The starting design is an 81-residue minibinder that lays its third and fourth helices, and the loop between them, against a bacterial NAD(P)H-dependent oxidoreductase subunit E.

Target sequence: MSETIAFKPESLEQVHKIIARYPEGRQKSALLPVLHLAQKEFGGWLDVPVMDYVAELLSIKPIEVYEVATFYTMFNMKPVGKYVLEVCRTGPCMVRGSEKILDHIRTKLNIKDGQTTEDGMFTLKPAECLGACGYAPMLQLGKFYHENLTIEKVDEILELCREGQVALD

Starting binder: SRAFREIEAAMGSLNRFIAALLLHVRLLARRDPESMFVRNLLAHIRQTKREFESGKISKNQARRAMELHFELYRRYVLAQQ

Predicted starting complex, target first:
């Protein structure tokens, strides 16, 4: 099992671009977006080694990272399922039927929002704008968007996940 | 420290682990009443306890969350010396 925490090269490039937006001594301003990237890359939640790595990248104290990570509900402070279904629920997405998708997933997987299935396979996470509301209803799995969802497409996606055939990076 | 050893001794039982960590984080909150971090940590522990007791999270999920809460507690305490 790997003990080394490091962003993949393409992700690290994104991190450096985010950090570069802020002047020297202001790297803490990049904390929210960098934590978002770290959460997506490192298993969907923020364990202490991940938070320590982010602190090192931003040249800030680890306690400053912990304060932010524990304050904002968008950060997962406990393990999540293998496939985290991030379903858009912003106003435009809800108009296009995201609530029907959410209800279907809740029923199909027998879980509530934020919960993980008993087998550890799926976590349902309603999400604010994913930046692609024109393709709603939509969900994100890892780095990939699944757009123009129907009930039937959701069932297919869930089956492919159980078969190990859905990419997360 | 004595607090770390007491919490570690309780880790074999999830309910005792929760109780031990909650006790020591409450004591820490009394010493550092201005700390937003300690307040947030206490809230997370209480939430984990409620979710576990109500069956909203599994025993394994609760244990993993509590281990993270304990490590955060350790890191905070060690940083204060």
């Amino acid at each position: 099992m790997s003990e080394t925490i490091a962003f993949k090269p393409e992700s690290l490039e994104q991190v450096h671009k985010i950090i570069a937006r802020y002047p020297e001594g202001r790297q803490k301003s990049a904390l929210l977006p960098v934590l978002h990237l770290a959460q997506k890359e490192f298993g969907g939640w923020l364990d202490v080694p991940v938070m320590d790595y982010v602190a090192e990248l931003l040249s800030i104290k680890p306690i400053e990272v912990y304060e932010v990570a524990t304050f904002y509900t968008m950060f997962n402070m406990k393990p999540v399922g293998k496939y985290v279904l991030e379903v858009c629920r912003t106003g435009p997405c809800m108009v296009r039927g995201s609530e029907k998708i959410l209800d279907h997933i809740r029923t199909k997987l027998n879980i509530k929002d934020g919960q993980t299935t008993e087998d550890g396979m799926f976590t349902l996470k309603p999400a604010e704008c994913l930046g692609a509301c024109g393709y709603a209803p939509m969900l994100q799995l890892g780095k990939f968007y699944h757009e123009n969802l129907t009930i039937e497409k959701v069932d297919e996606i869930l089956e492919l996940c159980r078969e190990g055939q859905v990419a997360l990076d | 420290s004595r607090a770390f050893r007491e919490i570690e001794a309780a880790m074999g039982s999830l309910n005792r682990f929760i109780a031990a960590l909650l006790l020591h984080v409450r004591l820490l909150a009394r010493r550092d009443p201005e700390s937003m971090f300690v307040r947030n940590l206490l809230a997370h522990i209480r939430q984990t306890k409620r979710e576990f007791e109500s069956g909203k999270i599994s025993k394994n999920q609760a244990r993993r969350a509590m281990e993270l809460h304990f490590e955060l507690y350790r890191r905070y305490v060690l940083a204060q010396q």

From helix 3, binder F37 rests on target I63, Y66 and E67, binder H44 hydrogen-bonds to the backbone of target T70, and binder E51 pairs with target K78. From helix 4, binder L68, L72 and Y76 cover a largely hydrophobic target surface of W45, M77, V48, Y66 and I63, while binder R75 forms a salt bridge with target D52. All structures and binding outcomes here are computed, and none has been tested by experiment. Each step alters the running best, and its substitutions carry forward only if predicted binding improves.

The first step is E71K, at a helix 4 glutamate that leans on target V48. After this substitution, the binder is predicted to bind more loosely. It no longer has a reliable placement on the target. Losing the glutamate could matter, or a positive charge may be unwelcome here.

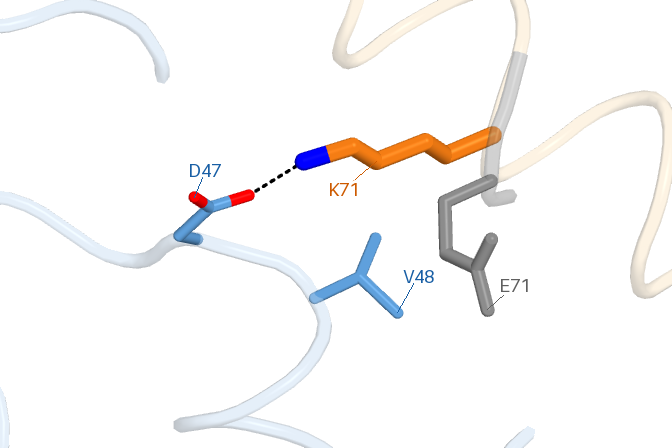
E71K beside target D47 and V48, with the old side chain in gray, the new one in orange and target residues in blue. In every panel, a dashed line is a polar contact in that particular model; the text goes by what most predictions agree on, which may be fewer bonds.

A65E replaces a helix 4 alanine that just grazes target M77, K78 and P79. The variant's predicted grip is looser than before, and its bound position is uncertain. Despite the nearby lysine, there is probably too little room for a glutamate.

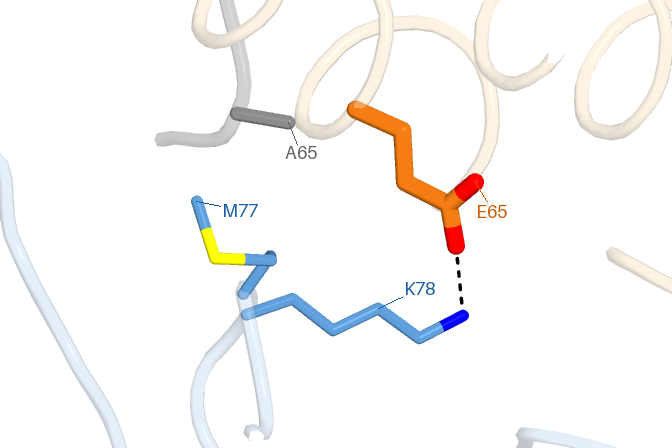
A65E with target M77 and K78.

E71A trims the glutamate lying against target V48 to a methyl group. This is predicted to leave the binder about as potent at binding as the running best. Alanine only brushes V48, so neither the fuller contact nor the negative charge seems to contribute much.

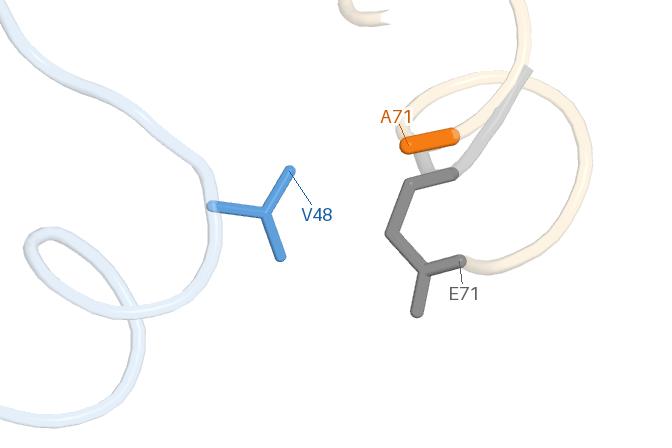
E71A next to target V48.

F37N removes the helix 3 ring that spans target I63, Y66 and E67. Once it is made, the binder is expected to grip more loosely than the running best does. No trustworthy complex emerges, presumably because a small polar amide cannot cover the nonpolar surface that phenylalanine does.

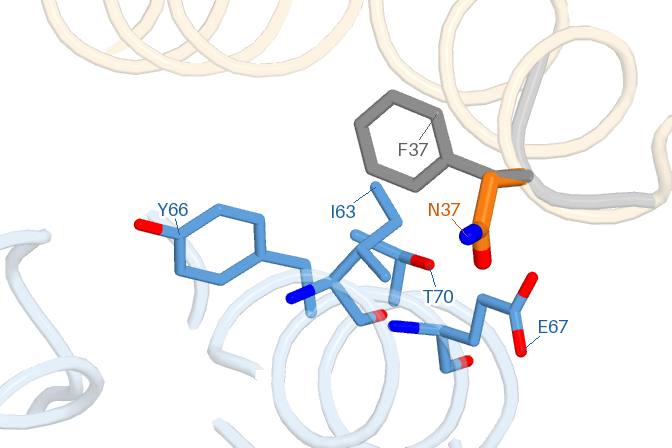
F37N laid onto the earlier pose, with target I63, Y66, E67 and T70.

E51L puts leucine in place of the helix 3 glutamate that pairs with target K78. Afterward, the binder is predicted to bind more loosely. Its docking becomes doubtful, and the natural explanation is that leucine offers the lysine no countercharge.

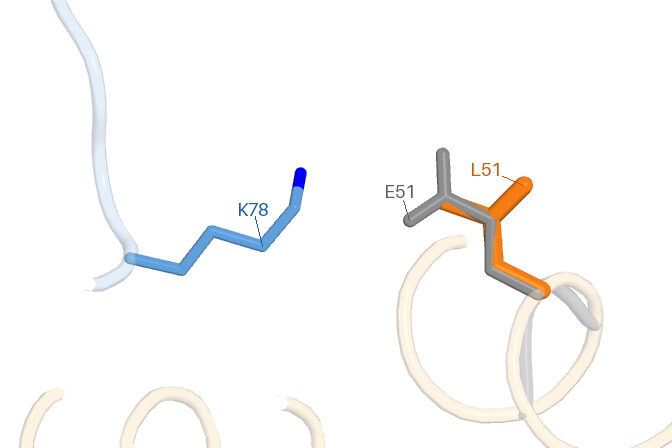
E51L overlaid on the earlier pose, beside target K78.

E71Q swaps the glutamate against target V48 for its neutral amide. The variant's modelled grip is no tighter or looser than before. Glutamine makes only glancing contact with V48. With two neutral residues tolerated, the trouble with lysine looks more like added positive charge than a missing acid.

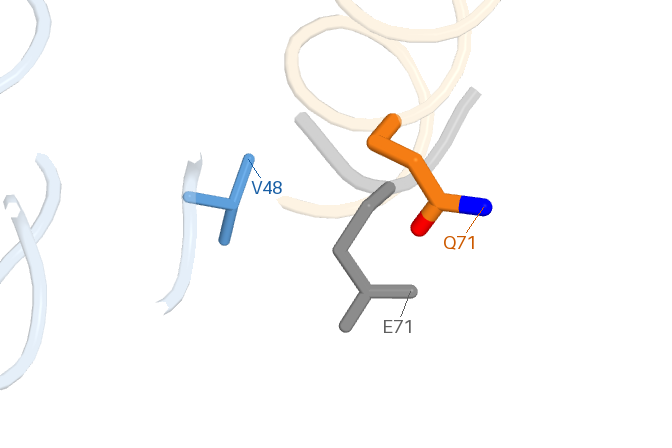
E71Q alongside target V48.

R75K changes the helix 4 arginine that forms the salt bridge with target D52 and both lies against and hydrogen-bonds to target Y66. The prediction is a less potent binder than the running best, with no well-defined bound arrangement. Charge alone appears insufficient: arginine's longer reach and broad guanidinium group may be what let it serve both partners.

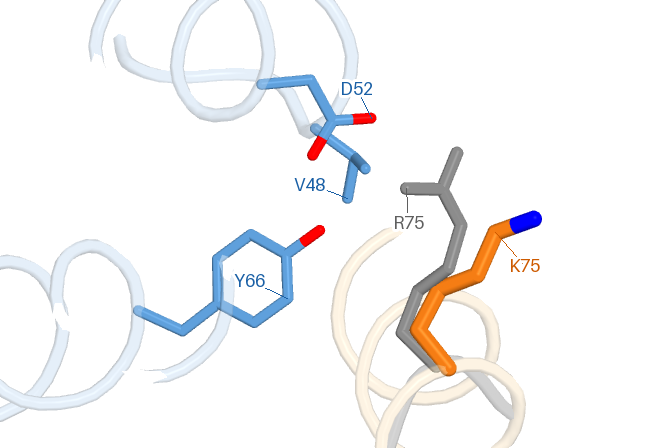
R75K placed on the earlier pose, with target V48, D52 and Y66.

H44Y replaces the helix 3 histidine that bonds to the backbone of target T70 and nestles against T70 and M77. With tyrosine there, the binder is expected to hold on more loosely than the running best. Its contacts cannot be read reliably, but a larger rigid ring probably fails to put a donor where that backbone needs one.

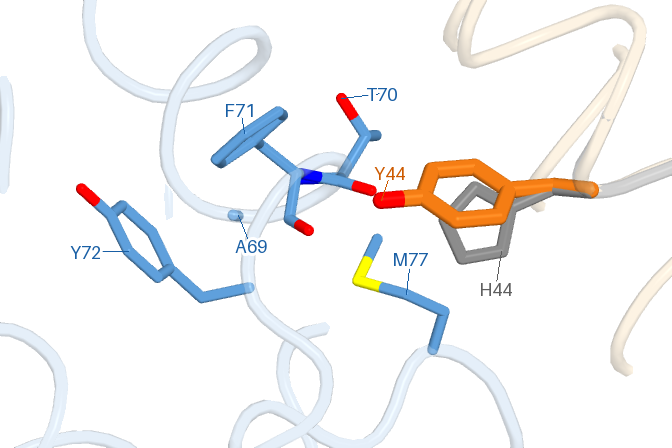
H44Y laid onto the earlier pose, among target A69, T70, F71, Y72 and M77.

L68E+E71I alters two helix 4 residues, the leucine resting on target W45 and M77 and the glutamate touching target V48. After both substitutions, the binder is predicted to bind more loosely, and it finds no convincing seat. I suspect the cost of burying a charge at position 68, although neither substitution is tested alone.

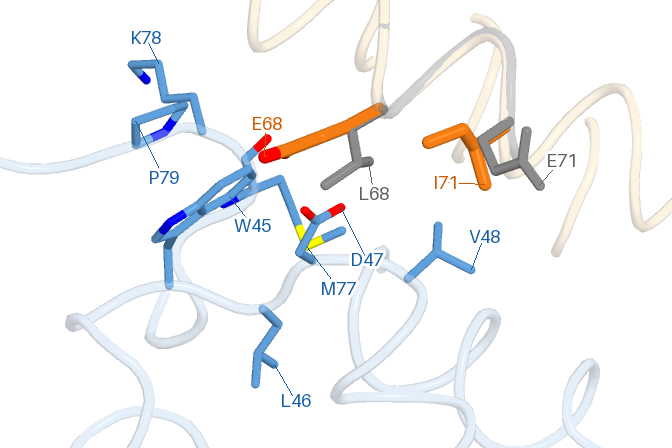
L68E+E71I on the earlier pose, with target W45 through V48 and M77 through P79.

F37H puts a different aromatic ring where phenylalanine meets target I63, Y66 and E67. This variant's computed grip is looser than before, and its orientation is unresolved. Taken with asparagine, histidine suggests that the site needs a large hydrophobic face, which a smaller, polar ring does not supply.

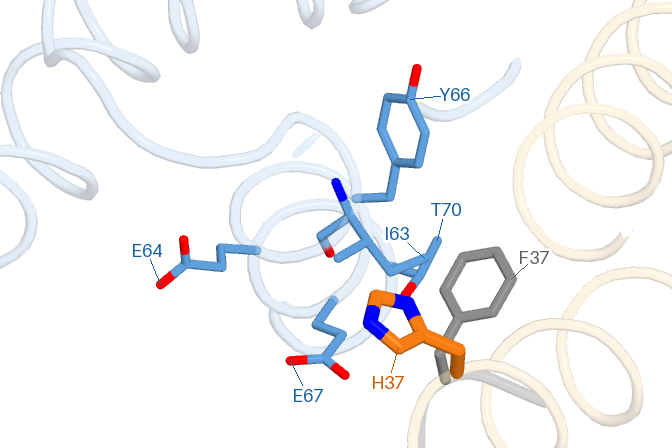
F37H overlaid on the earlier pose, with target I63, E64, Y66, E67 and T70.

R64H exchanges the helix 4 arginine that lies along target P79. Relative to the running best, it is predicted to make binding less potent. There is no dependable complex to show why. Either arginine supplies something useful, or the stiff imidazole fits poorly here.

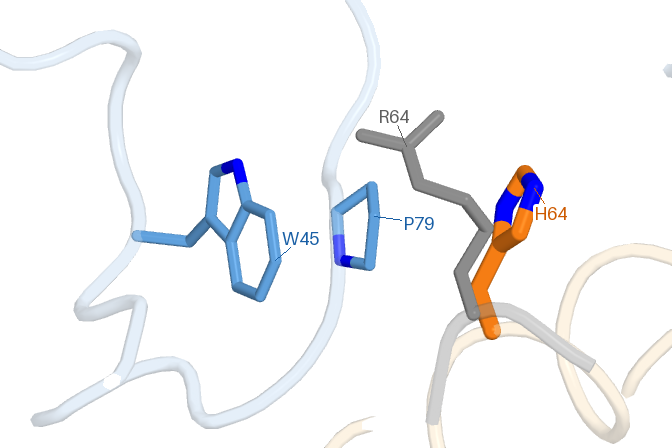
R64H near target W45 and P79.

A65G strips the methyl group from the alanine that skims target M77, K78 and P79. Once it is gone, the binder is expected to grip far more tightly, and this variant becomes the running best. Glycine skims the same three residues, while binder H69 gains contact with target M77 and binder L72 loses contact with target V48. Those shifts hardly explain so large a gain. Glycine usually costs helix stability, so my inference is that it repays that cost by letting helix 4 settle against the target loop, which would also fit the result with glutamate.

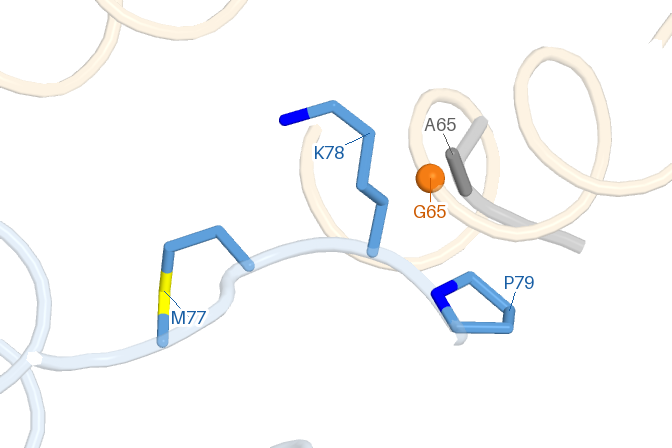
A65G facing target M77, K78 and P79.

K56L changes a lysine in the binder's loop that lightly touches target G114 and Q115. After this substitution, the binder is predicted to bind more tightly, and K56L is carried forward with A65G. Leucine brushes a longer stretch of the target, D113 through T116, though still faintly. It may sit more comfortably at this rim than a charge that needs solvating, but the contacts do not settle the matter.

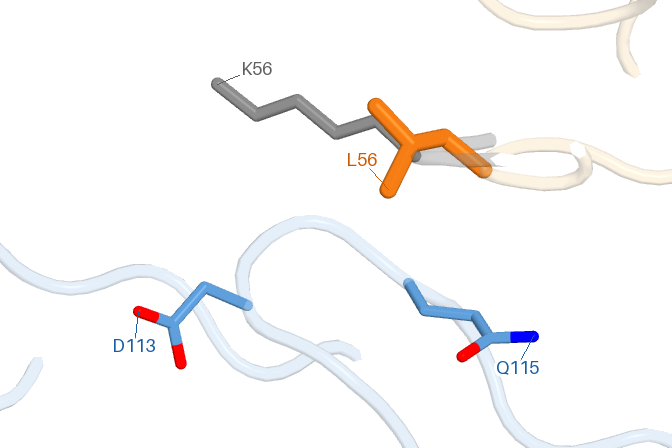
K56L beside target D113 and Q115.

H44R+L68N changes both helices at once. In the running best, the histidine bonds to the backbone of target T70 and touches T70 and M77, while the leucine lies against target W45, D47 and M77. The variant's predicted grip is tighter than before, so both substitutions join the running best.

Binder R44 keeps the histidine's packing and hydrogen-bonds to the backbone of target A69, T70, Y72 and F75. Binder N68 stays against target W45 and D47 and bonds to the backbone of target L46, V48 and M77. Elsewhere, binder Q61 and L72 gain packing against target T116 and M51 respectively, and binder R64 loses a contact with target W45. Both new side chains plausibly satisfy exposed main-chain groups, arginine as a multiple donor and asparagine as donor and acceptor, but the gain belongs to the pair.

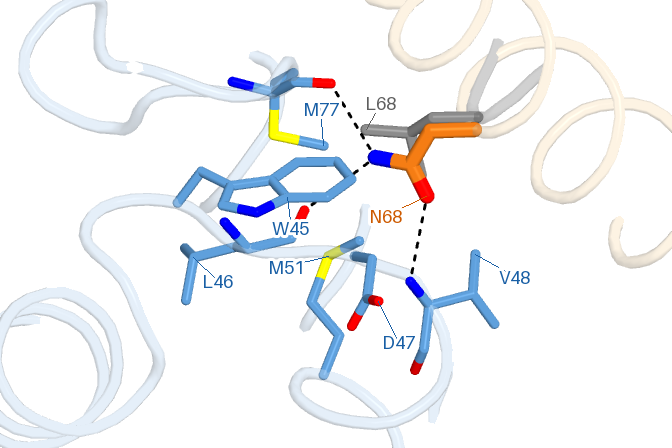
L68N among target W45, L46, D47, V48, M51 and M77.

R64A cuts back the arginine lying on target P79. The computed result is a binder about as potent as the running best, so arginine stays. Alanine still reaches P79, and binder L56 settles against target Q115. The long charged side chain seems dispensable, which points to histidine's shape as the earlier problem, although that was in a different background.

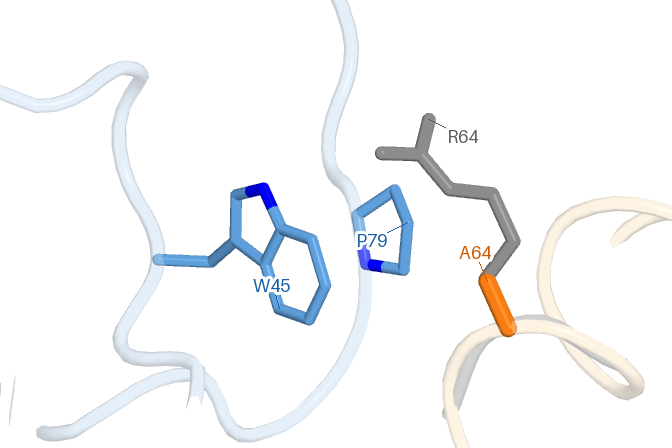
R64A with target W45 and P79.

N68M replaces the asparagine that touches target W45 and D47 and bonds to the backbone of target L46, V48 and M77. Once it is made, the binder is expected to grip far more loosely than the running best does. Methionine rests against V48 and M77 but makes none of those hydrogen bonds. Binder M36 picks up target E67, and binder Q61 loses its packing against target T116. The size of the drop suggests that, in this background, asparagine's backbone bonds are worth much more than hydrophobic filling.

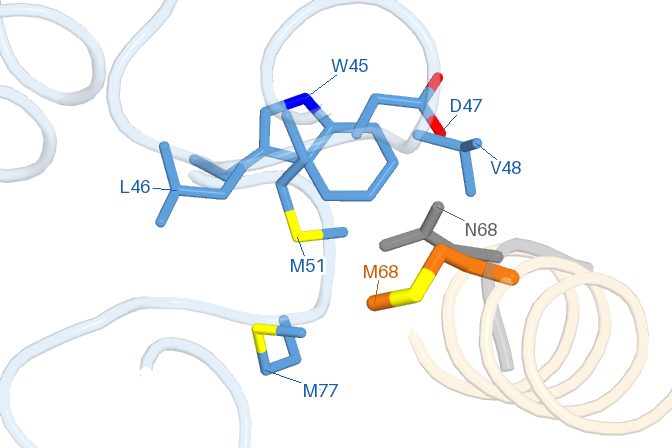
N68M surrounded by target W45, L46, D47, V48, M51 and M77.

E51T puts a short polar residue in place of the glutamate paired with target K78. After this substitution, the binder is predicted to bind more loosely, and glutamate is retained. Threonine touches K78 without forming a salt bridge. Binder T48 and H69 gain contact with target K78 and M77 respectively, but binder Q61 loses its hydrogen bonds to target T116 and the P79 backbone. As with leucine, the missing charge pair is the probable cause, and it may also help hold the neighboring contacts in register.

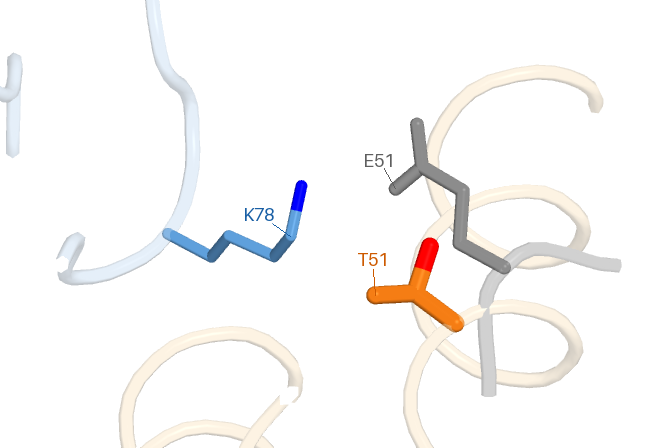
E51T opposite target K78.

The best design overall carries H44R+K56L+A65G+L68N. It is predicted to bind far better than the starting design, and its modelled interface is a confident one.

Final binder: SRAFREIEAAMGSLNRFIAALLLHVRLLARRDPESMFVRNLLARIRQTKREFESGLISKNQARRGMENHFELYRRYVLAQQ

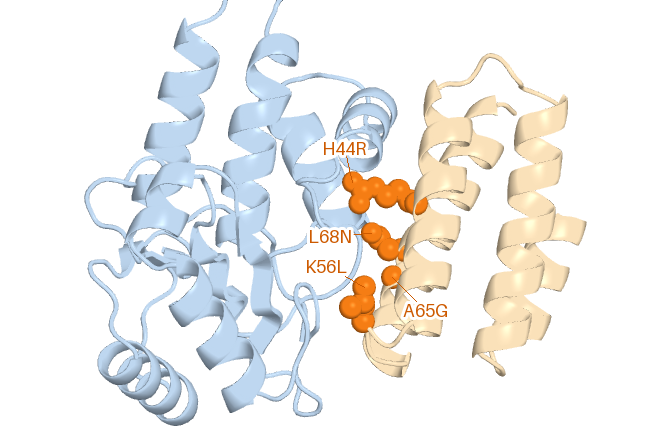
The whole final complex, with the target in pale blue, the binder in pale orange and the side chains that differ from the start as orange spheres.

For this target, the predictions favor a binder that combines hydrophobic packing with hydrogen bonds to exposed backbone. Binder position 37 wants a large nonpolar ring over target I63, Y66 and E67, with binder L72 and Y76 covering adjoining surface. Arginine at binder position 44 and asparagine at 68 are favored together, the first reaching the target backbone from A69 to F75 and the second bridging the backbone at L46, V48 and M77. Two charge pairs also appear important: binder E51 with target K78, and binder R75 with target D52, where the arginine engages target Y66 as well. Glycine is preferred at binder position 65, facing the target's M77 to P79 loop, and leucine is preferred to lysine at 56.

The predictions argue against smaller polar residues at binder position 37, tyrosine at 44, loss of the acid at 51, glutamate at 65, methionine and perhaps glutamate at 68, and even the conservative lysine at 75. Binder positions 64 and 71 allow more freedom, since both accept alanine with little predicted change in binding, though histidine at 64 and lysine at 71 are disfavored.